# A nanobody against human COQ4, side chain by side chain

The surface we are looking at is a patch of helices and neighbouring loops, with acidic, basic and hydrophobic side chains close together. It belongs to our target, the human mitochondrial ubiquinone biosynthesis protein COQ4.

Here is the target sequence: SDGAGPLYSHHLPTSPLQKGLLAAGSAAMALYNPYRHDMVAVLGETTGHRTLKVLRDQMRRDPEGAQILQERPRISTSTLDLGKLQSLPEGSLGREYLRFLDVNRVSPDTRAPTRFVDDEELAYVIQRYREVHDMLHTLLGMPTNILGEIVVKWFEAVQTGLPMCILGAFFGPIRLGAQSLQVLVSELIPWAVQNGRRAPCVLNLYYERRWEQSLRALREELGITAPPMHVQGLA

And here is the starting binder, a nanobody of 121 residues: EVQLVESGGGLVQAGGSLRLSCAASGFTFSSYDMDWYRQAPGKQRVVVASIFTGGSTKYSNSVKGRFTISRDNAKNTVYLQMNSLKPEDTAVYYCAAAKETFYNGWGEDYWGQGTQVTVSS

The two are predicted to dock like this:
Amino acid sequence: SDGAGPLYSHHLPTSPLQKGLLAAGSAAMALYNPYRHDMVAVLGETTGHRTLKVLRDQMRRDPEGAQILQERPRISTSTLDLGKLQSLPEGSLGREYLRFLDVNRVSPDTRAPTRFVDDEELAYVIQRYREVHDMLHTLLGMPTNILGEIVVKWFEAVQTGLPMCILGAFFGPIRLGAQSLQVLVSELIPWAVQNGRRAPCVLNLYYERRWEQSLRALREELGITAPPMHVQGLA
Amino acid sequence: EVQLVESGGGLVQAGGSLRLSCAASGFTFSSYDMDWYRQAPGKQRVVVASIFTGGSTKYSNSVKGRFTISRDNAKNTVYLQMNSLKPEDTAVYYCAAAKETFYNGWGEDYWGQGTQVTVSS
């Protein structure tokens, strides 16, 4: 109806110059203080437009991906039935996702709302990516320590091409000690890249309909292999 | 003590059928994915069928449509119904179990001793 009105809840329209400034500033702040997750989000939203279009287009061509785009499922504390997940057999996707949350002491709670994506459908795509990030930890067997996050970022960079994932993959290792860096470069990056290339697009998976699926069966479906070592003890 | 014991192997003519059984003890059977592997003479052991804890199944292309994997959690037993057998199916067949969690249990945890299946032309 109106050309300047919000395209979706929380949308903040910005000019190309404003996006450039937000991208540069958020990249600098995220590199300076990696715990500024809000700056990582701003970076992703202001730099990802073309890549998000590529991801959305390939999701439309995949039957499961198209269903996700149509139904717009969400993964959050308000949408998950934690009691049901607890009741599932060990080794199911849902039970192992809950184990991941418990072991790493994290919550599926919603990140900051998407603000700077100027297309409602693409805003959902980046929101979906953020919400399934912990599922990727579960699939790859990676903890939330610094090394584990970097390994997941390498996988995500190969899978998505998002500039924020590429930045995190290349600059995240600055915070690692020598032993962790050596293992990352020699063993974990090659593993993450290989799995990222082999697996189909993980955004095309409707995880909310797969809770009862064996985690092993899903990993085999995706071509995800065992990591070369346990990362939990290296951080 | 964990045990997987295969039975039902033997000699059969091409086109015939066999049913393999694998009795499990010493672990919580319903929590494990179950597999049938085979190893032909001079070749590597390969998976031919899997049945997962949720009940879904997966087959190699070489046996799809001819073999059926099933499980009975009450009897702690997994089965492989092999129909339309071919000489190429001649191998030692192994039962295997795996419980793959978020960061543990990649690969097979337990193996049976194997049962010989020979398909004559």

Every structure I describe was predicted, and every effect on binding was computed from those models rather than measured. Residues are numbered sequentially along each chain, without an antibody numbering scheme. Each mutant was made from, and compared with, the best design up to that point, which I call the reference.

## CDR3 and the helix around target Arg219

The E100D mutant was predicted to bind far more tightly than the starting design. With Glu100 in its CDR3 loop, the nanobody had no reliable placement on COQ4. With Asp100, it settled against target Leu215 and Arg216 and formed a salt bridge to target Arg219.

Both side chains carry a negative charge, but aspartate is one methylene shorter. My inference is that it put the carboxylate at a better distance from the arginine, with less flexibility to give up. This mutant became the reference.

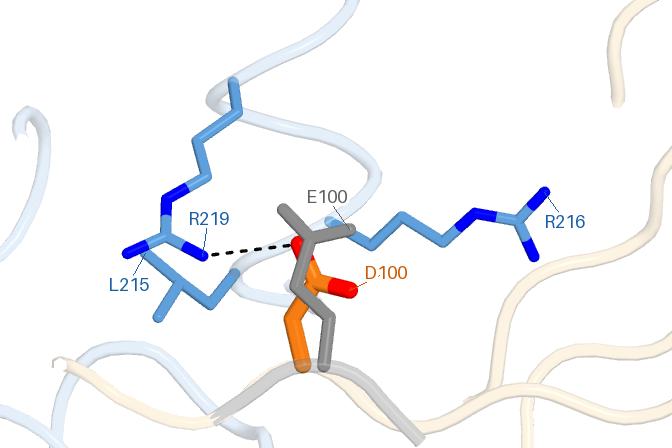
E100D beside target Leu215, Arg216 and Arg219, with the old side chain in gray, the new one in orange and target residues in blue. Only one of the repeated predictions is pictured each time, with dashes for its possible hydrogen bonds; only those that persist from model to model count as bonds in the text.

## CDR2 and CDR3 around target Arg216 and Glu220

Think of K58D as a large downgrade to predicted binding. Lys58, in the binder's CDR2, had formed a salt bridge with target Glu220. Aspartate shortened the side chain and reversed its charge, and the model could no longer place the binder with confidence. Losing that ion pair was a likely cause, and Lys58 stayed.

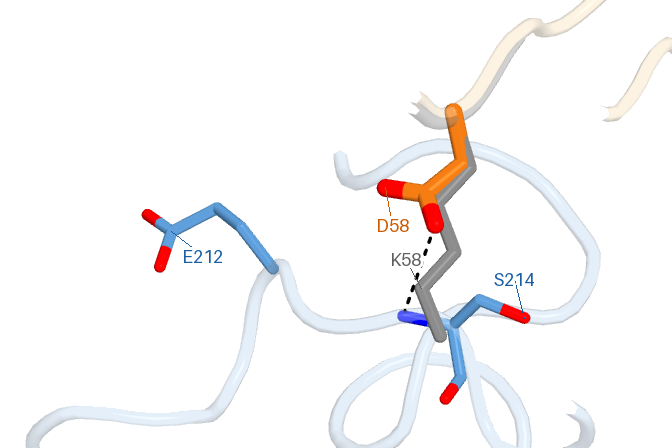
K58D with target Glu212 and Ser214, the reference overlaid on the mutant's pose.

The double mutant F52H with E108Y was a steep computed regression from the reference. In CDR2, Phe52 had rested against target Ser214, Arg216, Ala217 and Glu220, while in CDR3, Glu108 had paired with target Arg216. Histidine offered a smaller, more polar ring, tyrosine removed a negative charge, and no convincing complex emerged. I cannot divide the blame between them, and neither was kept.

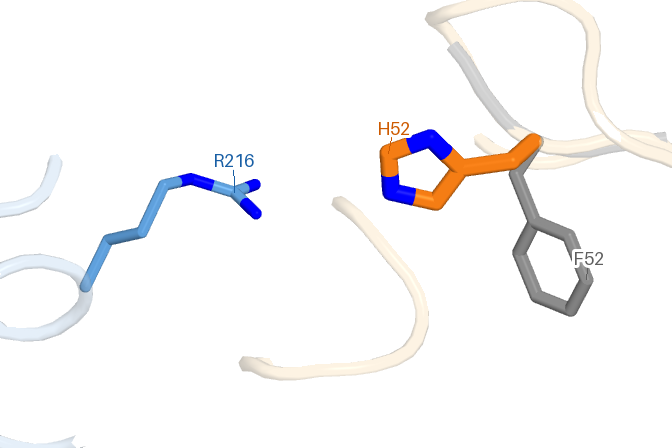
F52H with target Arg216, the reference overlaid on the mutant's pose.

Given T101S, the binder was expected to bind far worse. Thr101 in CDR3 had touched target Glu96 and used its backbone to hydrogen-bond to target Arg219. Serine could in principle make the same backbone bond, yet the binder's position became uncertain. Perhaps threonine's extra methyl group helped with packing, or its branching helped hold the loop in shape. The reference kept threonine.

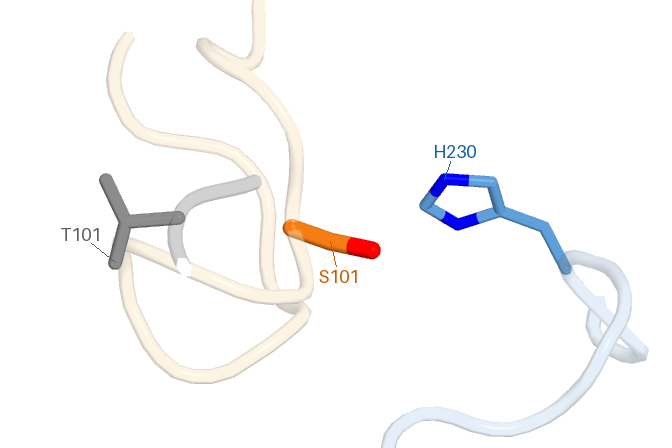
T101S with target His230, the reference overlaid on the mutant's pose.

Together, F52Q and W106T made predicted binding much weaker. Binder Phe52 had covered the target helix near Ala217. Binder Trp106, in CDR3, had spread across target Arg219, Thr225, Ala226 and Pro227 and hydrogen-bonded to the backbone of target Ile224. With both rings replaced by smaller polar groups, there was no dependable docking arrangement. Lost packing surface was a plausible reason, though the pair did not show which loss mattered more. Both mutations were dropped.

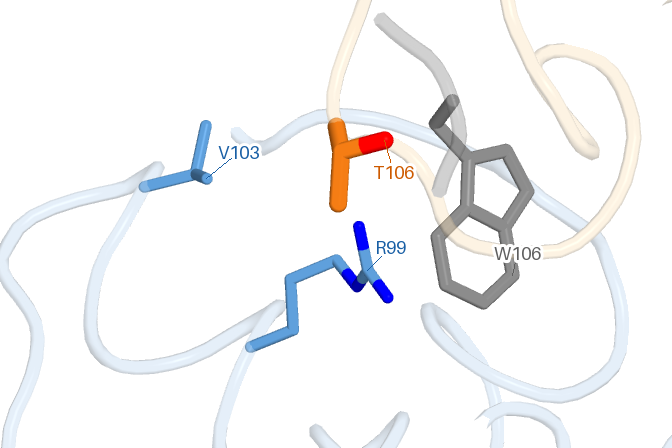
W106T with target Arg99 and Val103, the reference overlaid on the mutant's pose.

The way I see it, K58M was a heavy loss for modelled binding. Methionine resembles lysine in being long and flexible, but it has no charge to offer target Glu220, and the binder again lacked a well-defined position. Since even a neutral replacement failed, repulsion alone could not explain the results at binder position 58. The salt bridge itself seemed to matter, and lysine remained.

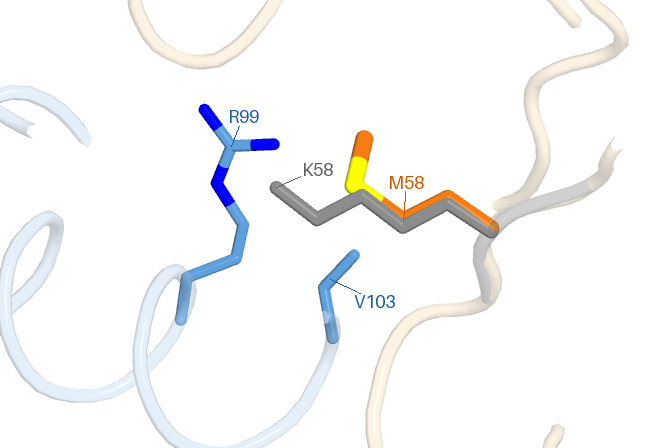
K58M with target Arg99 and Val103, the reference overlaid on the mutant's pose.

The mutant carrying F52Y and N104S was predicted to bind more tightly than the reference. Binder Tyr52 kept the contacts with target Ser214, Ala217 and Glu220, gave up the one with Arg216, and added a hydrogen bond to Glu220, a natural partner for a phenolic hydroxyl. In CDR3, Ser104 made the same backbone hydrogen bond to target Arg219 that asparagine had made.

Elsewhere, Asp33 in CDR1 gained a salt bridge to target Arg216. The tyrosine's new bond is a tempting explanation, but neither mutation was tested alone. Both went into the new reference.

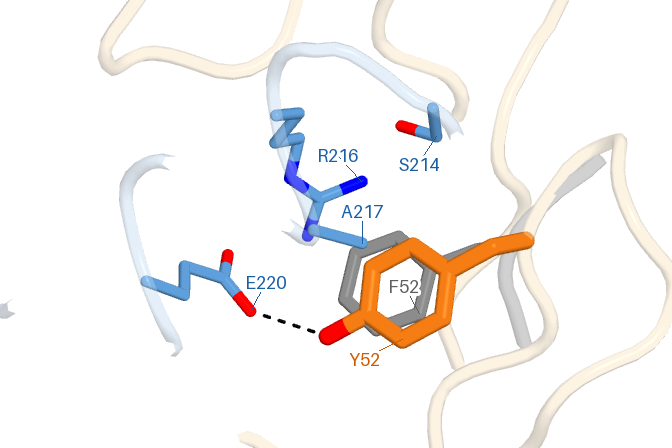
F52Y with target Ser214, Arg216, Ala217 and Glu220.

## The middle of CDR3 and its neighbours

Think of W106Y as a major downgrade in the prediction. Binder Trp106 had lain across target Arg219 and the loop from Thr225 to Pro227, donating a hydrogen bond to the backbone of Ile224. Tyrosine is also aromatic and also a donor, but it gave no trustworthy complex. This single mutation suggested that the site needed the breadth of the indole ring, the position of its NH, or both. Tryptophan stayed.

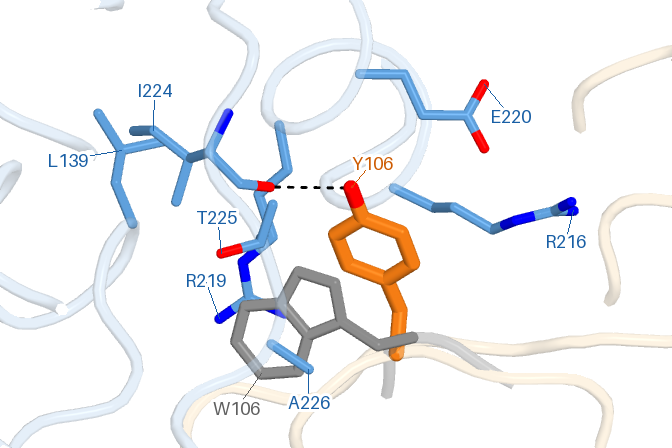
W106Y with target residues including Arg219, Ile224, Thr225 and Ala226.

S104D came out as a computed regression from the reference. Binder Ser104 had made a backbone hydrogen bond to target Arg219, whereas Asp104 formed a salt bridge with target Arg99. Binder Ser31 now touched target Glu90, and binder Tyr103 met target Val103 and hydrogen-bonded to target Asn104.

But binder Phe102 lost its own backbone bond to target Arg219, and binder Trp106 lost its bond to target Ile224. I read this as the new charge drawing the loop away from more valuable partners, so a new salt bridge need not be a net gain. Ser104 was retained.

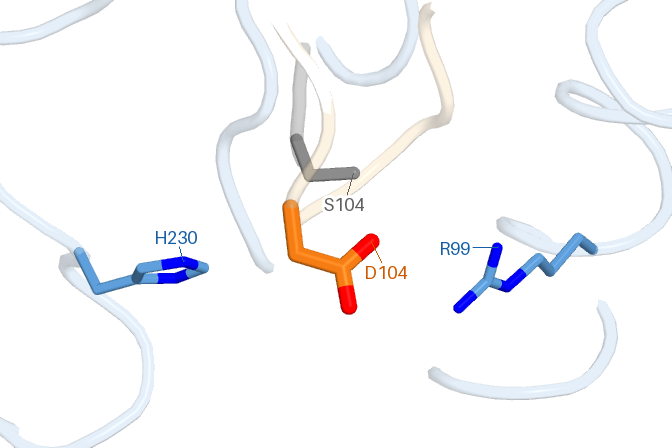
S104D with target Arg99 and His230.

With F102N, the binder was expected to bind about as well as before. Binder Phe102 had nestled against target Phe100, Thr138 and Met142, with backbone hydrogen bonds to Glu96 and Arg219. Asparagine lost the Met142 contact and the Arg219 bond, kept the others, and added a hydrogen bond to the backbone of target Glu96.

Binder Tyr103 gained a hydrogen bond to target Asn104 and a contact with target Pro143. Meanwhile, binder Asp33 lost its salt bridge to target Arg216, and binder Lys99 lost touch with target Gly91. Gains and losses apparently cancelled, and the reference did not change.

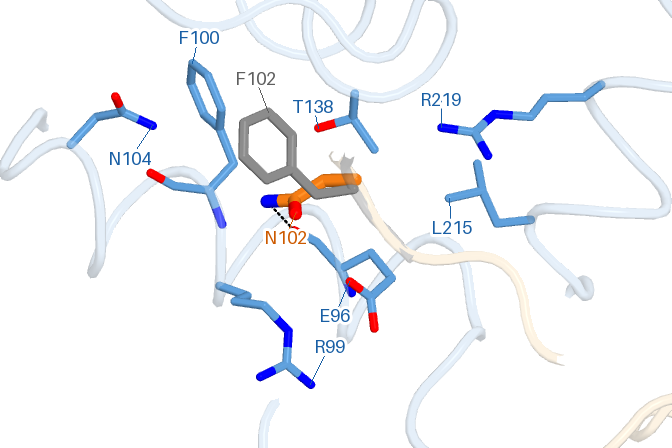
F102N with target residues including Glu96, Phe100, Thr138 and Arg219.

Y52F combined with S104Y made modelled binding far weaker. The first mutation removed the hydroxyl that had reached target Glu220. The second put a bulky ring where a small serine had bonded through its backbone to target Arg219. No reliable placement remained. Because binder Phe52 had been tolerated in an earlier reference, I suspect crowding by Tyr104, but that mutation was not isolated. Neither was carried forward.

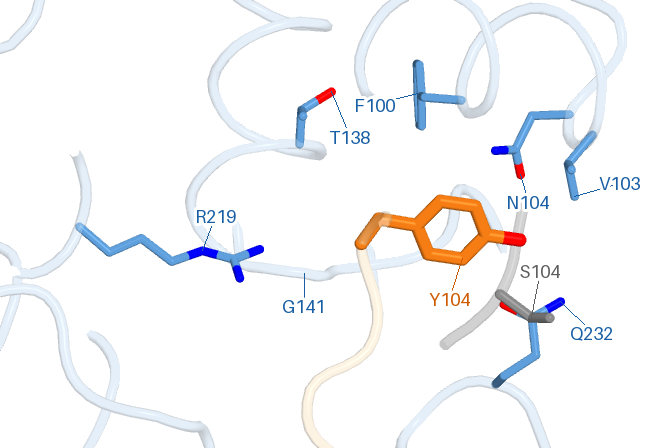
S104Y with target residues including Phe100, Val103, Thr138 and Arg219, the reference overlaid on the mutant's pose.

## CDR3 along target Glu90 to Val103

As I read it, K99R was a gain for predicted binding. Lys99 in the binder's CDR3 had leaned on target Glu90 and Gly91 and formed a salt bridge with Glu90, and arginine did just the same. The contacts therefore did not explain the improvement, although a flat guanidinium group can engage a carboxylate with two hydrogen bonds at once. K99R joined the reference.

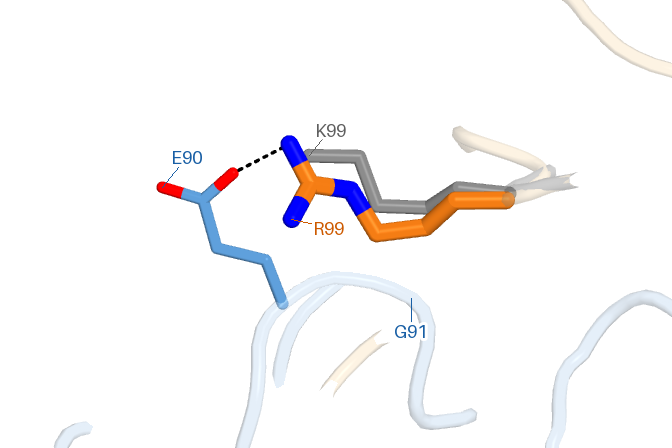
K99R with target Glu90 and Gly91.

The F102H mutant was predicted to bind far less tightly than this reference. Here binder Phe102 had contacted target Arg99, Phe100, Val103 and Thr138, while keeping its backbone bonds to Glu96 and Arg219. Histidine left the complex poorly defined. A polar ring might suit this partly hydrophobic patch badly, but asparagine had been tolerated in the previous reference, so polarity alone was not the answer. The cause remained unclear, and the mutation was discarded.

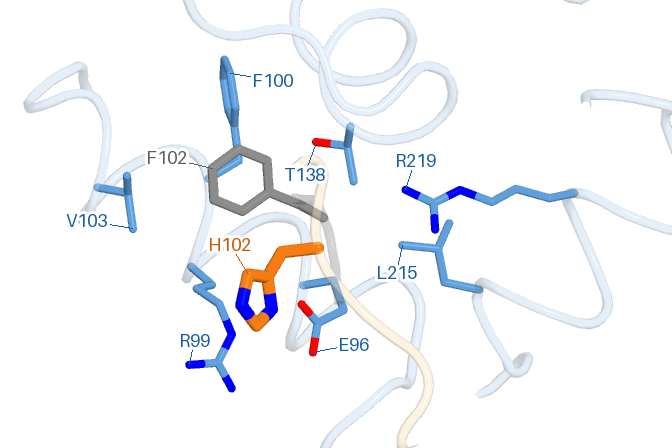
F102H with target residues including Glu96, Arg99, Phe100, Val103 and Thr138.

## Across the three CDR loops

Think of D33I as a severe downgrade to computed binding. Asp33 in CDR1 had hydrogen-bonded to target Ser214 and sat against target Arg216 in a salt bridge. Isoleucine can make neither polar interaction, and the model found no credible fit. Presumably a branched hydrocarbon was a poor neighbour for that hydroxyl and that charge. Asp33 stayed.

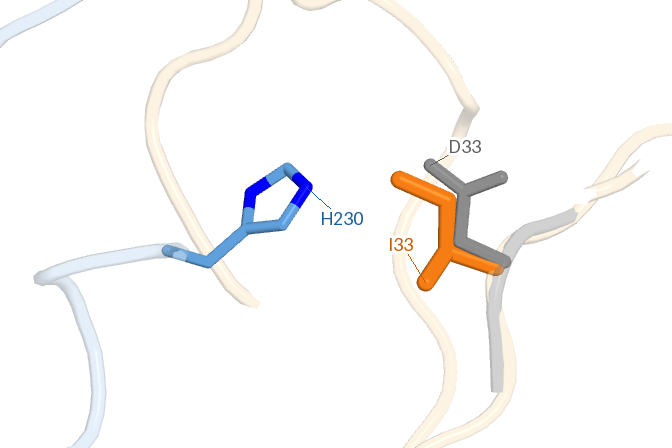
D33I with target His230, the reference overlaid on the mutant's pose.

F102Y was a predicted improvement on the reference. Binder Tyr102 preserved the backbone bonds to target Glu96 and Arg219 and the packing against Phe100, Val103 and Thr138. It let go of target Arg99 but now also pressed against Glu96, Gly141 and Met142, and it added hydrogen bonds to target Asn104 and Gln232.

Tyrosine seemed to serve both sides of this site, with a ring for the hydrophobic part and a hydroxyl for polar partners that the shorter asparagine and histidine would struggle to reach. This mutant became the reference.

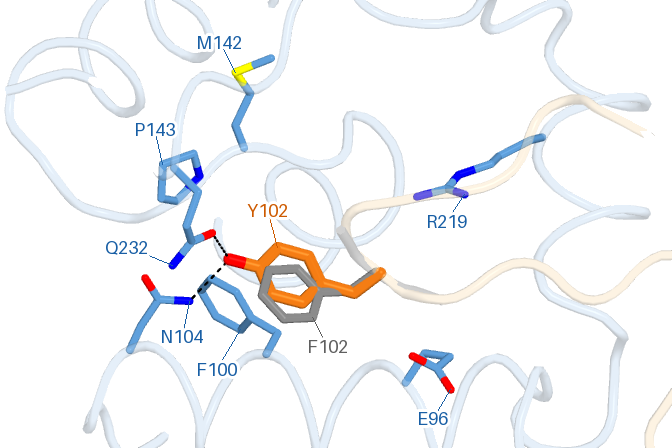
F102Y with target residues including Phe100, Asn104, Met142 and Gln232.

Given K58E, the binder was expected to bind much worse. Binder Lys58 had still been paired with target Glu220, so glutamate replaced an attraction with a likely repulsion, and confidence in the placement disappeared. Aspartate, methionine and glutamate all lacked lysine's positive charge, which is the simplest reading of their shared result. The mutation was not kept.

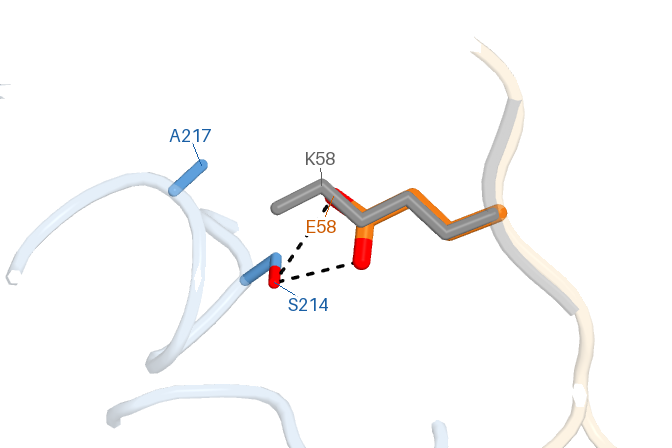
K58E with target Ser214 and Ala217, the reference overlaid on the mutant's pose.

## The whole interface

The best design overall carried F52Y, K99R, E100D, F102Y and N104S. It had a confidently modelled interface and was predicted to bind far better than the start.

Here is its sequence: EVQLVESGGGLVQAGGSLRLSCAASGFTFSSYDMDWYRQAPGKQRVVVASIYTGGSTKYSNSVKGRFTISRDNAKNTVYLQMNSLKPEDTAVYYCAAARDTYYSGWGEDYWGQGTQVTVSS

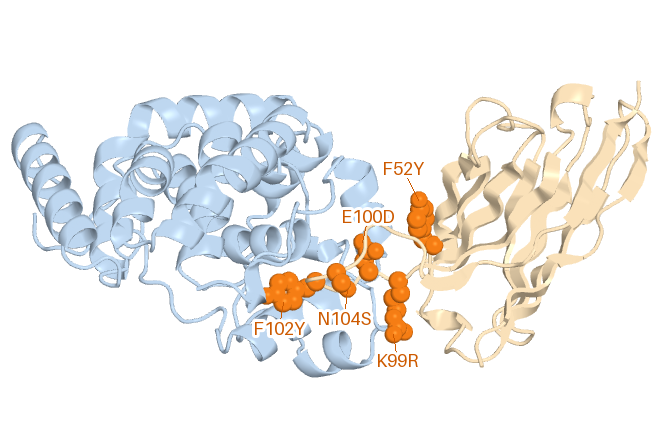
The final complex, with COQ4 in pale blue, the nanobody in pale orange and the side chains that differ from the start as orange spheres.

So what does COQ4 want from a binder? The predictions favored matched charges. Target Arg216 paired with binder Asp33, Asp35 and Glu108, although only Asp33 was probed alone. Target Arg219 paired with an acid at binder position 100, where aspartate did far better than glutamate. Target Glu220 was best served by binder Lys58, and target Glu90 by arginine at binder position 99.

They also favored particular rings on the binder: Tyr52 against the helix bearing target Glu220, Tyr102 among target Phe100, Thr138 and Met142, and Trp106 across the target loop from Ile224 to Pro227. Each combined packing with hydrogen bonding. Binder Thr101, Tyr102 and Ser104 held target Arg219 through their backbones, with the caveat that Ser104 and Tyr52 earned their places only as a pair.

The predictions argued against removing the charges at binder positions 33 and 58, shrinking Trp106, or putting histidine at 102, and against an acid, and probably a large ring, at 104. Even threonine to serine at 101 was costly, so chemical similarity was no guarantee. The favored designs kept the loop's hold on target Arg219 and refined the contacts around it.